Changing an antibody Fv against a DUF1883 protein

The target is a DUF1883 domain-containing protein from Sphingobacterium, and the binder is an antibody Fv. All structures here are computer models, and every effect on binding is predicted from them rather than measured.

Target sequence: MCSLRTLSQIGETLVTQAACCGVIHIWHNNLILRLSITGLRNFSKFLNGILFEADCVEFPSGEWKVIIDTPSPEIRFAMEQNEFSDFKHAVQQALLMHEVYVIMEN

Starting design: VH: EVQLVQSGAEVKKPGASVKVSCKASGYSIAGGLLYWVRQAPGQGLEWIGEIFADLGKINFNEKFKSRATLTVDTSTSTAYLELSSLRSEDTAVYYCARFPSSRYWGQGTLVTVSS VL: DIQMTQSPSSLSASVGDRVTITCKASQNIDYNLAWFQQKPGKAPKGLIYSTDSLQSGVPSRFSGSGSGTDFTLTISSLQPEDFATYYCQQWSSTSSTFGQGTKVEIK

Modelled complex:
């Protein structure tokens, strides 16, 4: 059975890597996003370019959220400010921790 | 609300350096990813490089890596592109823009290199 | 280095025409492609990011499609304000490349 390594956990976001194949899972509430390590690096760059104050939109409920596209055009995240901040930082921390594991394995 | 305002046009001789500024308002420039693009007269867009100051990340197009420097002054919310050893083919309009899906571009800075 | 090749380099079209512009990457870039519009004397304007995600305020007549190496920008019914030059851009965590551009002119 392939073991999972925790790369980060912040708020409602957990990022894990399968030790045997290197696949990344981002566990966010009811959704799991699967990425390669290259995909995670690209996704992190995308998230880091999003600024809540500049990019948020008002929802019909009156809430302000950012829309985060995924590789699937039919699925998007909609995140309030604190949720987005935690999500972005979880992805950033996961990349840092991935580098730690790479160094330890060499 | 978000704006990028660039410094004015420059005329330089071959071999000189130029430093173009890009001032951000409406957000902290250090917290976003900013990239630089140039466009020679009648030509297409050419990516020069990018900077994300809060993460300490700078990337360059290899063509410019030896001559270009990207910096950010967080106290003034201003980014800088410095290009050294200028040649006539460096004559272009230089733009700063915000990544990823940039709605926000600077107005452009014309740099003319002529002897 | 990833090269981006646009086709055609220029085209002439009439208002109401369906216009298709293609962009080909020299290697797989997944979905990491954006489209830009530029009018003479102006900075470029973002139209589409992540292959098919329309920027806020961009009319729905613009659409993007593709994946991997072959990408398409479509204008379903050309309007007078759409006469401009269009660029594709690929990006990765460390670099970016623009296509050479496609000029759309009035016929």
């Amino acid at each position: 059975m392939c073991s999972l390594r925790t790369l980060s956990q912040i708020g409602e976001t957990l990022v894990t890597q399968a030790a045997c194949c290197g696949v990344i899972h981002i566990w966010h509430n009811n959704l799991i996003l699967r990425l390669s390590i290259t995909g995670l690096r690209n996704f992190s760059k995308f998230l880091n370019g999003i600024l809540f104050e500049a990019d948020c939109v008002e929802f019909p409920s009156g809430e302000w959220k950012v829309i985060i596209d995924t590789p699937s055009p039919e699925i998007r995240f909609a995140m309030e400010q604190n949720e987005f901040s935690d999500f972005k930082h979880a992805v950033q921390q996961a990349l840092l921790m991935h580098e730690v594991y790479v160094i330890m394995e060499n | 609300e978000v704006q990028l305002v660039q410094s004015g046009a420059e005329v330089k001789k071959p071999g000189a350096s130029v430093k173009v500024s890009c001032k951000a308002s409406g957000y902290s420039i250090a917290g976003g990813l900013l990239y630089w693009v140039r466009q020679a007269p009648g030509q297409g867009l050419e990516w020069i490089g990018e900077i994300f100051a809060d993460l300490g990340k700078i990337n360059f197009n290899e063509k410019f890596k030896s001559r270009a420097t990207l910096t950010v002054d967080t106290s003034t919310s201003t980014a800088y592109l410095e290009l050294s050893s200028l040649r006539s083919e460096d004559t272009a309009v230089y733009y700063c823009a915000r990544f990823p899906s940039s709605r926000y571009w600077g107005q452009g800075t014309l740099v003319t290199v002529s002897s | 280095d990833i090269q981006m090749t646009q086709s055609p380099s220029s085209l002439s079209a009439s208002v109401g025409d369906r216009v298709t512009i293609t962009c080909k990457a020299s290697q797989n870039i997944d979905y990491n492609l954006a489209w830009f519009q530029q009018k003479p004397g102006k900075a470029p304007k973002g139209l589409i990011y992540s292959t098919d995600s329309l920027q806020s305020g961009v009319p729905s007549r613009f659409s993007g499609s593709g994946s991997g190496t072959d990408f398409t920008l479509t204008i379903s019914s050309l309007q007078p304000e759409d006469f401009a030059t269009y660029y594709c851009q690929q990006w990765s965590s460390t670099s970016s490349t623009f296509g050479q551009g496609t000029k759309v002119e009035i016929k």

Numbering runs sequentially along each chain. Binder residues are marked heavy-chain or light-chain; all others belong to the target.

The starting design sits on a target helix. There, Lys45 forms a salt bridge with heavy-chain Glu50, hydrogen-bonds to the backbone of light-chain Ser92, and lies against heavy-chain Leu33 and Phe99 and light-chain Trp91. To one side, heavy-chain Arg98 pairs with Asp55. To the other, light-chain Tyr49 and Ser53 hydrogen-bond to Asp69 on a target strand.

Trial 1. Could light-chain Tyr31Asn cost the binder some of its grip? Prediction: no, the grip stays about as before. The CDR-L1 tyrosine only grazes target Pro71, and asparagine only grazes Thr70, so little seems at stake. The starting design remains the running best.

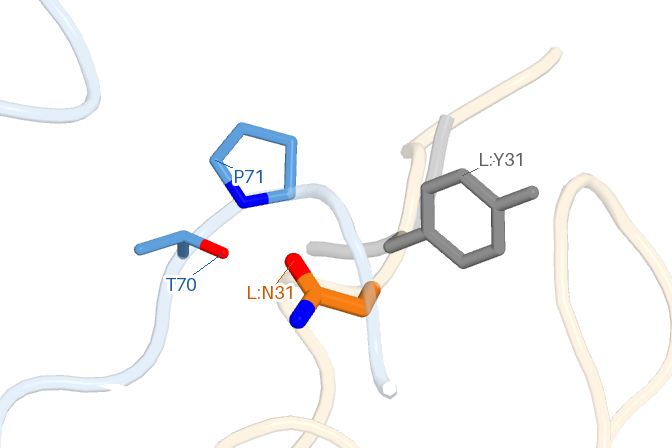
Light-chain Tyr31Asn near Thr70 and Pro71, with the old side chain gray, the new one orange and target residues blue. In every panel, a dashed line is a polar contact in that particular model; the description keeps to bonds found in a majority of the models.

Trial 2. Does the light-chain Trp91Leu variant gain or lose affinity? Prediction: it loses a great deal. This CDR-L3 tryptophan rests against target Asn42, Lys45 and Phe46, whereas the leucine variant cannot be placed reliably. Leucine keeps the hydrophobic character but probably covers too little of the helix. Tryptophan stays.

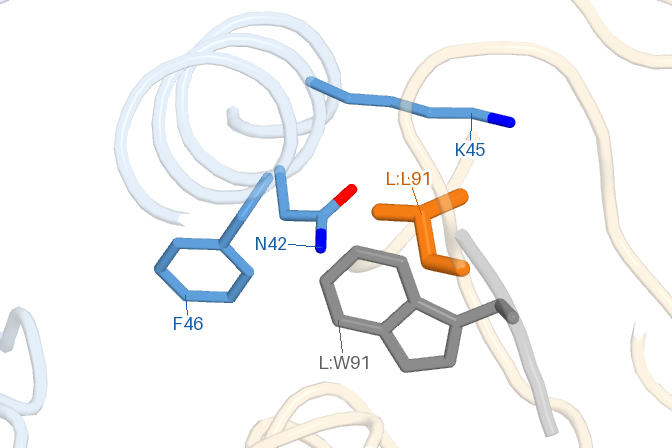
Light-chain Trp91Leu beside target Asn42, Lys45 and Phe46.

Trial 3. Is the light-chain Trp91Tyr variant worse at binding than the running best? Prediction: yes, far worse. Its position on the target is uncertain too. Tyrosine is aromatic, but its single ring apparently cannot replace the broad indole across those helix residues. The change is dropped.

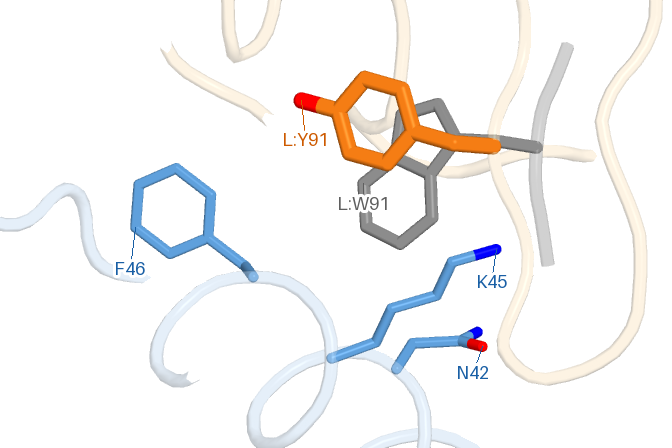
Light-chain Trp91Tyr with target Asn42, Lys45 and Phe46.

Trial 4. Does the heavy-chain Glu50Asn variant bind more tightly than the running best? Prediction: no, binding is weaker. Asparagine is shorter and neutral, so it cannot make this CDR-H2 residue's salt bridge to target Lys45. That loss is the likely cause, though no dependable pose emerges to confirm it. Glutamate stays.

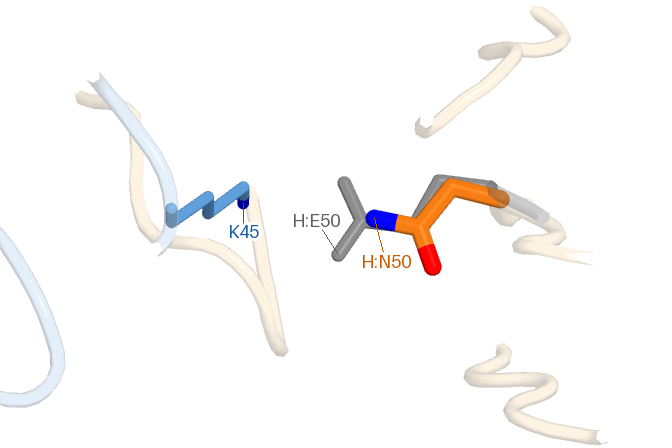
Heavy-chain Glu50Asn near target Lys45, laid onto the earlier design's pose.

Trial 5. Is heavy-chain Phe99Leu a gain-of-affinity substitution? Prediction: no, it sharply reduces affinity. The CDR-H3 phenylalanine lies against target Lys45, and with leucine the docking becomes doubtful. A lysine's hydrocarbon stem can pack well along a flat ring, which a branched side chain may imitate poorly. Phenylalanine is kept.

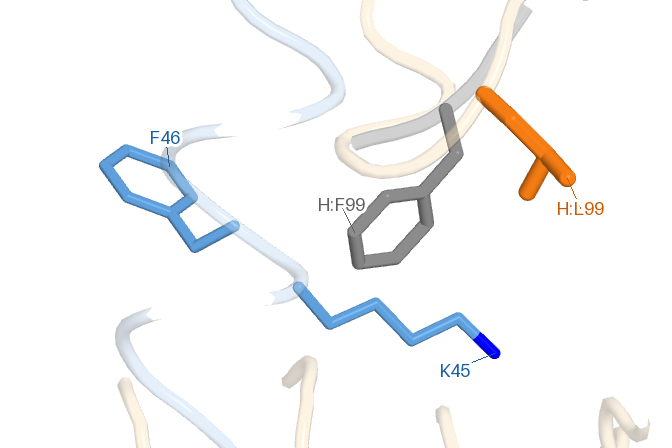
Heavy-chain Phe99Leu beside target Lys45 and Phe46.

Trial 6. Would heavy-chain Phe99Gln be a step backward? Prediction: yes, binding worsens greatly. The variant has no trustworthy pose. A flexible, polar glutamine presumably offers Lys45 little of the nonpolar surface that the ring supplies. The running best stands.

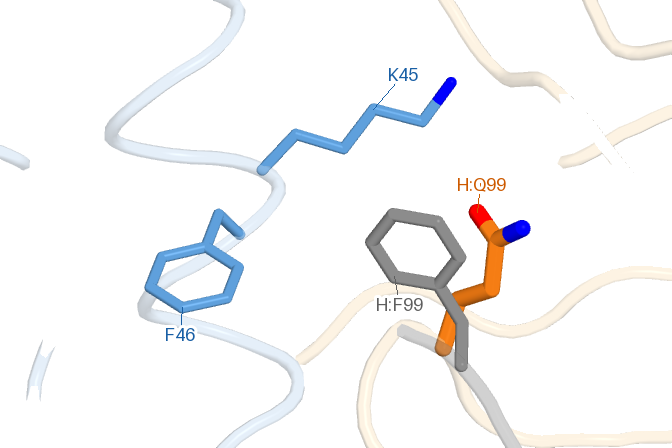
Heavy-chain Phe99Gln with target Lys45 and Phe46.

Trial 7. Could light-chain Ser93Arg cost the binder some of its grip? Prediction: yes, the grip loosens. In CDR-L3, this serine touches target Arg41 and hydrogen-bonds to Asn42 through its backbone. The variant's placement is unclear, but a long, positive side chain could crowd or repel Arg41. Serine stays.

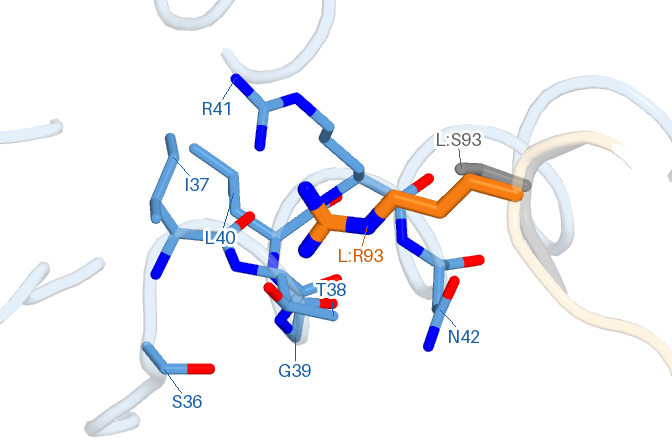
Light-chain Ser93Arg near target Ser36 through Asn42, laid onto the earlier design's pose.

Trial 8. Does the heavy-chain Phe99Asn variant gain or lose affinity? Prediction: it loses heavily. No convincing arrangement replaces the ring's contact with Lys45. Asparagine is polar and even shorter than glutamine, so it likely leaves the space poorly filled. The change is discarded.

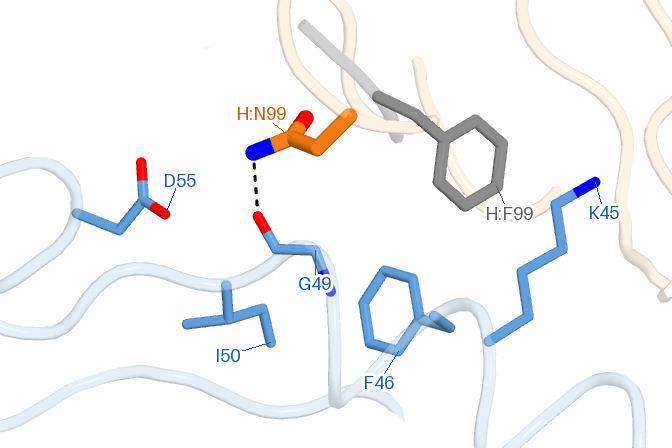
Heavy-chain Phe99Asn among target Lys45, Phe46, Gly49, Ile50 and Asp55.

Trial 9. Is the heavy-chain Phe99His variant worse at binding than the running best? Prediction: yes, much worse. Histidine has a flat ring, yet the pose is again unsettled. Its ring is smaller and more polar, suggesting that size and hydrophobicity matter beside Lys45 as well as shape. Phenylalanine remains.

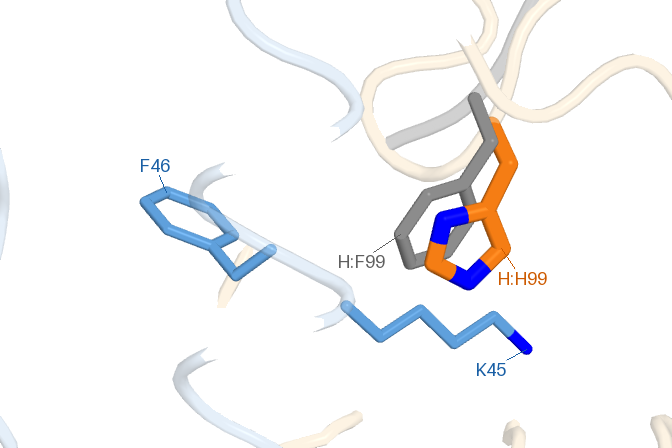
Heavy-chain Phe99His near target Lys45 and Phe46, laid onto the earlier design's pose.

Trial 10. Does the light-chain Asp52Ser variant bind more tightly than the running best? Prediction: yes, it does. Both residues at this CDR-L2 position merely brush target Pro73, and the new contacts appear elsewhere. Light-chain Ser50 hydrogen-bonds to Asp69, light-chain Tyr31 packs against Asp69, and heavy-chain Phe99 reaches Phe46. Removing a negative charge may let the loop settle nearer the acidic Asp69. This variant becomes the running best.

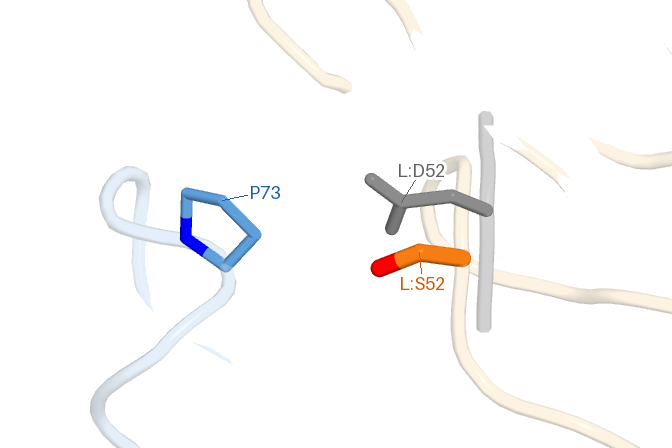
Light-chain Asp52Ser beside target Pro73.

Trial 11. Is heavy-chain Phe99Arg a gain-of-affinity substitution? Prediction: no, affinity falls steeply. The phenylalanine now lies against both Lys45 and Phe46, while the arginine variant finds no secure placement. It probably forfeits that nonpolar packing, and its positive charge may also repel the lysine. The change is dropped.

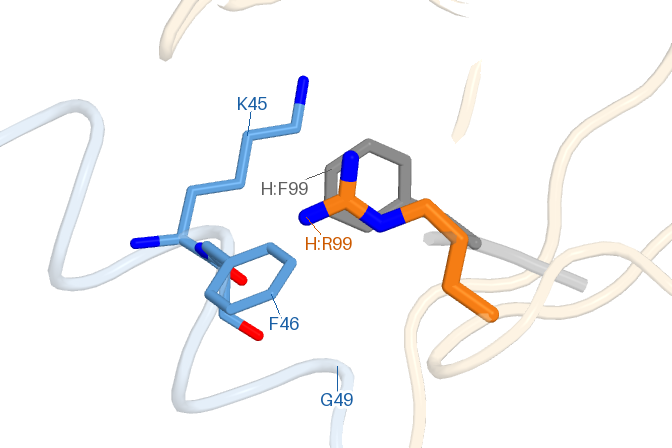
Heavy-chain Phe99Arg near target Lys45, Phe46 and Gly49, laid onto the earlier design's pose.

Trial 12. Would heavy-chain Leu33Arg be a step backward? Prediction: yes, a large one. This CDR-H1 leucine also contacts target Lys45. With arginine the pose is in doubt, plausibly because a long, like-charged side chain fits badly beside the lysine. The running best is unchanged.

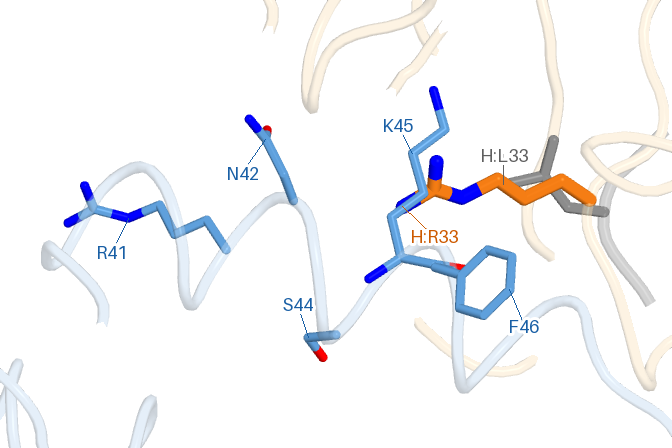
Heavy-chain Leu33Arg near target Arg41, Asn42, Ser44, Lys45 and Phe46, laid onto the earlier design's pose.

Trial 13. Could heavy-chain Glu50Gln cost the binder some of its grip? Prediction: yes, the grip loosens greatly. The variant cannot be positioned with confidence. Glutamine nearly matches glutamate's shape but lacks its charge, so this result, together with asparagine's, points to the salt bridge with Lys45 as what matters. Glutamate is kept.

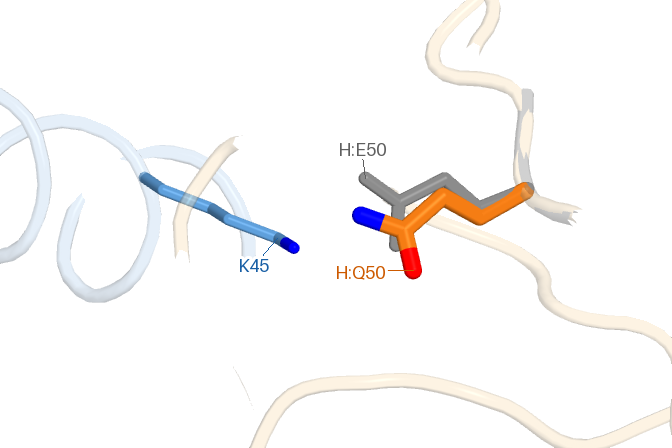
Heavy-chain Glu50Gln near target Lys45, laid onto the earlier design's pose.

Trial 14. Does the light-chain Ser92Glu variant gain or lose affinity? Prediction: it loses a lot. This CDR-L3 serine hydrogen-bonds to Lys45 through its backbone, which glutamate could also do, so the contact alone does not explain the result. No reliable pose is available, but the added bulk or charge may disturb the loop. Serine stays.

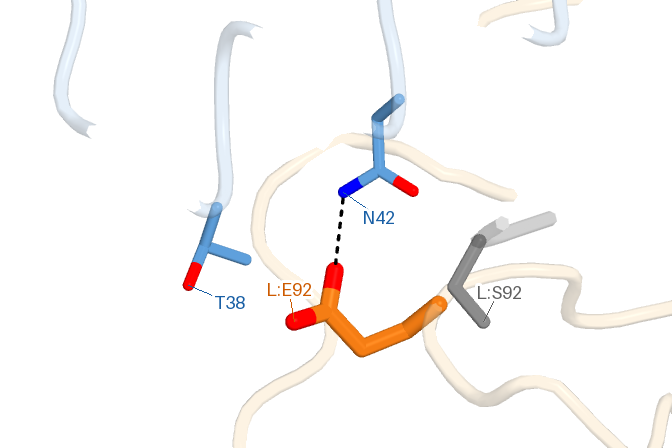
Light-chain Ser92Glu beside target Thr38 and Asn42.

Trial 15. Is the heavy-chain Phe52Asn variant worse at binding than the running best? Prediction: no, it is better. The CDR-H2 phenylalanine presses against target Asn48, whereas asparagine scarcely reaches it, and heavy-chain Pro100 gains contact with Ile50. Losing a bulky ring beside a polar residue may let the binder seat more comfortably. The change joins light-chain Asp52Ser in the running best.

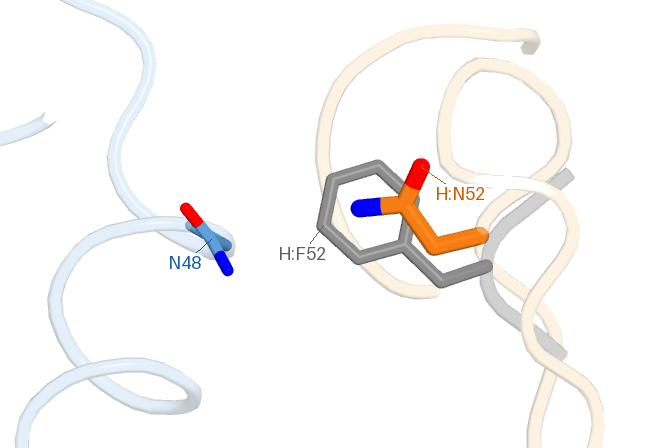
Heavy-chain Phe52Asn beside target Asn48.

Trial 16. Does the heavy-chain Leu33Ile variant bind more tightly than the running best? Prediction: yes, binding tightens. Isoleucine keeps leucine's contact with Lys45 and extends it to Asn48 and Gly49. Nearby, heavy-chain Tyr35 now packs against Lys45 and hydrogen-bonds to it. A nonpolar side chain that branches closer to the backbone seems to fit this helix face better. The change is carried into the running best.

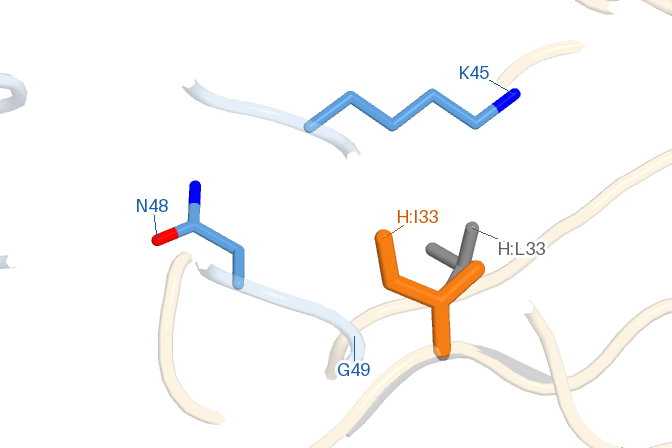
Heavy-chain Leu33Ile with target Lys45, Asn48 and Gly49.

Trial 17. Is heavy-chain Arg98Gln a gain-of-affinity substitution? Prediction: no, affinity is essentially unchanged. The CDR-H3 arginine makes a salt bridge with target Asp55 and a hydrogen bond to the backbone of Gly49. Glutamine gives these up and leans on Leu51 instead. The new packing may compensate, or the polar bonds may add little over those available from water. Arginine is kept.

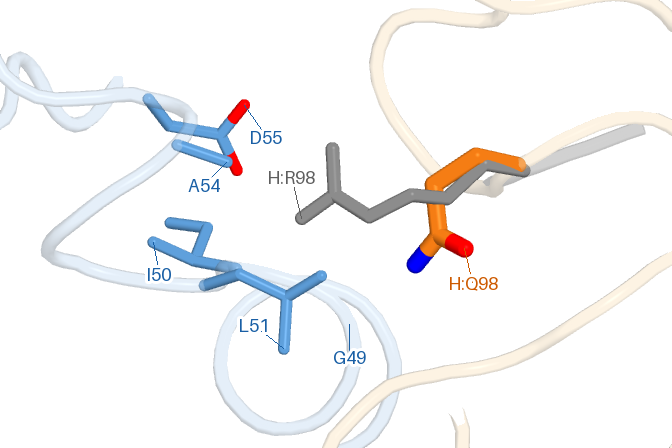
Heavy-chain Arg98Gln among target Gly49, Ile50, Leu51, Ala54 and Asp55.

Trial 18. Would light-chain Trp91Ile be a step backward? Prediction: yes, binding worsens. Isoleucine still touches Lys45 but loses tryptophan's contacts with Asn42 and Phe46. This supports the inference from leucine and tyrosine that the site needs a broad side chain. Tryptophan stays.

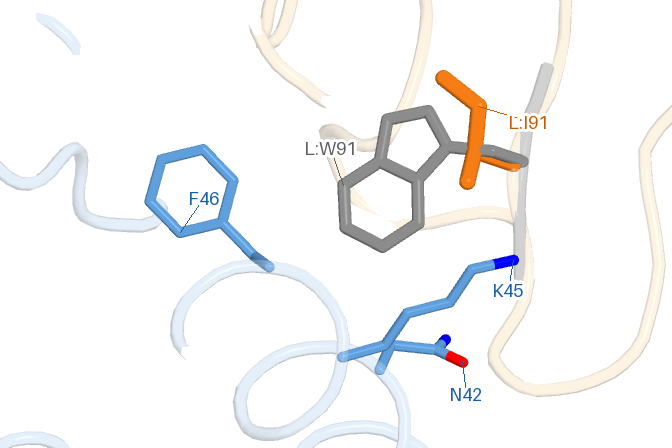
Light-chain Trp91Ile beside target Asn42, Lys45 and Phe46.

The best design overall carries light-chain Asp52Ser with heavy-chain Phe52Asn and Leu33Ile. It is predicted to bind far better than the starting design, and its interface is modelled with confidence.

Final design: VH: EVQLVQSGAEVKKPGASVKVSCKASGYSIAGGILYWVRQAPGQGLEWIGEINADLGKINFNEKFKSRATLTVDTSTSTAYLELSSLRSEDTAVYYCARFPSSRYWGQGTLVTVSS VL: DIQMTQSPSSLSASVGDRVTITCKASQNIDYNLAWFQQKPGKAPKGLIYSTSSLQSGVPSRFSGSGSGTDFTLTISSLQPEDFATYYCQQWSSTSSTFGQGTKVEIK

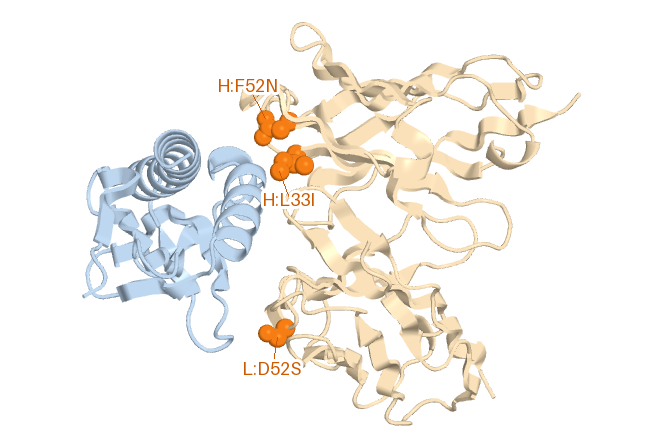
The whole final complex, with the target pale blue, the binder pale orange and side chains that differ from the start as orange spheres.

The predictions favor a binder built around target Lys45 and Phe46. Heavy-chain Glu50 supplies a negative partner for the lysine, while heavy-chain Phe99 and light-chain Trp91 provide large aromatic surfaces against both residues. Heavy-chain Ile33 adds compact nonpolar packing along the helix, with heavy-chain Tyr35 hydrogen-bonding to the lysine.

Around this core, the predictions favor modest polar side chains: serine at light-chain 52, 92 and 93, and asparagine at heavy-chain 52. Light-chain Ser50 and Ser53 offer hydroxyls to Asp69. Light-chain 31 tolerates asparagine and heavy-chain 98 tolerates glutamine, so not every modelled salt bridge is essential.

The changes to avoid, by the same predictions, are neutralizing heavy-chain Glu50, replacing either core aromatic, placing arginine beside Lys45 or Arg41, and putting an acidic residue at light-chain 52 or 92.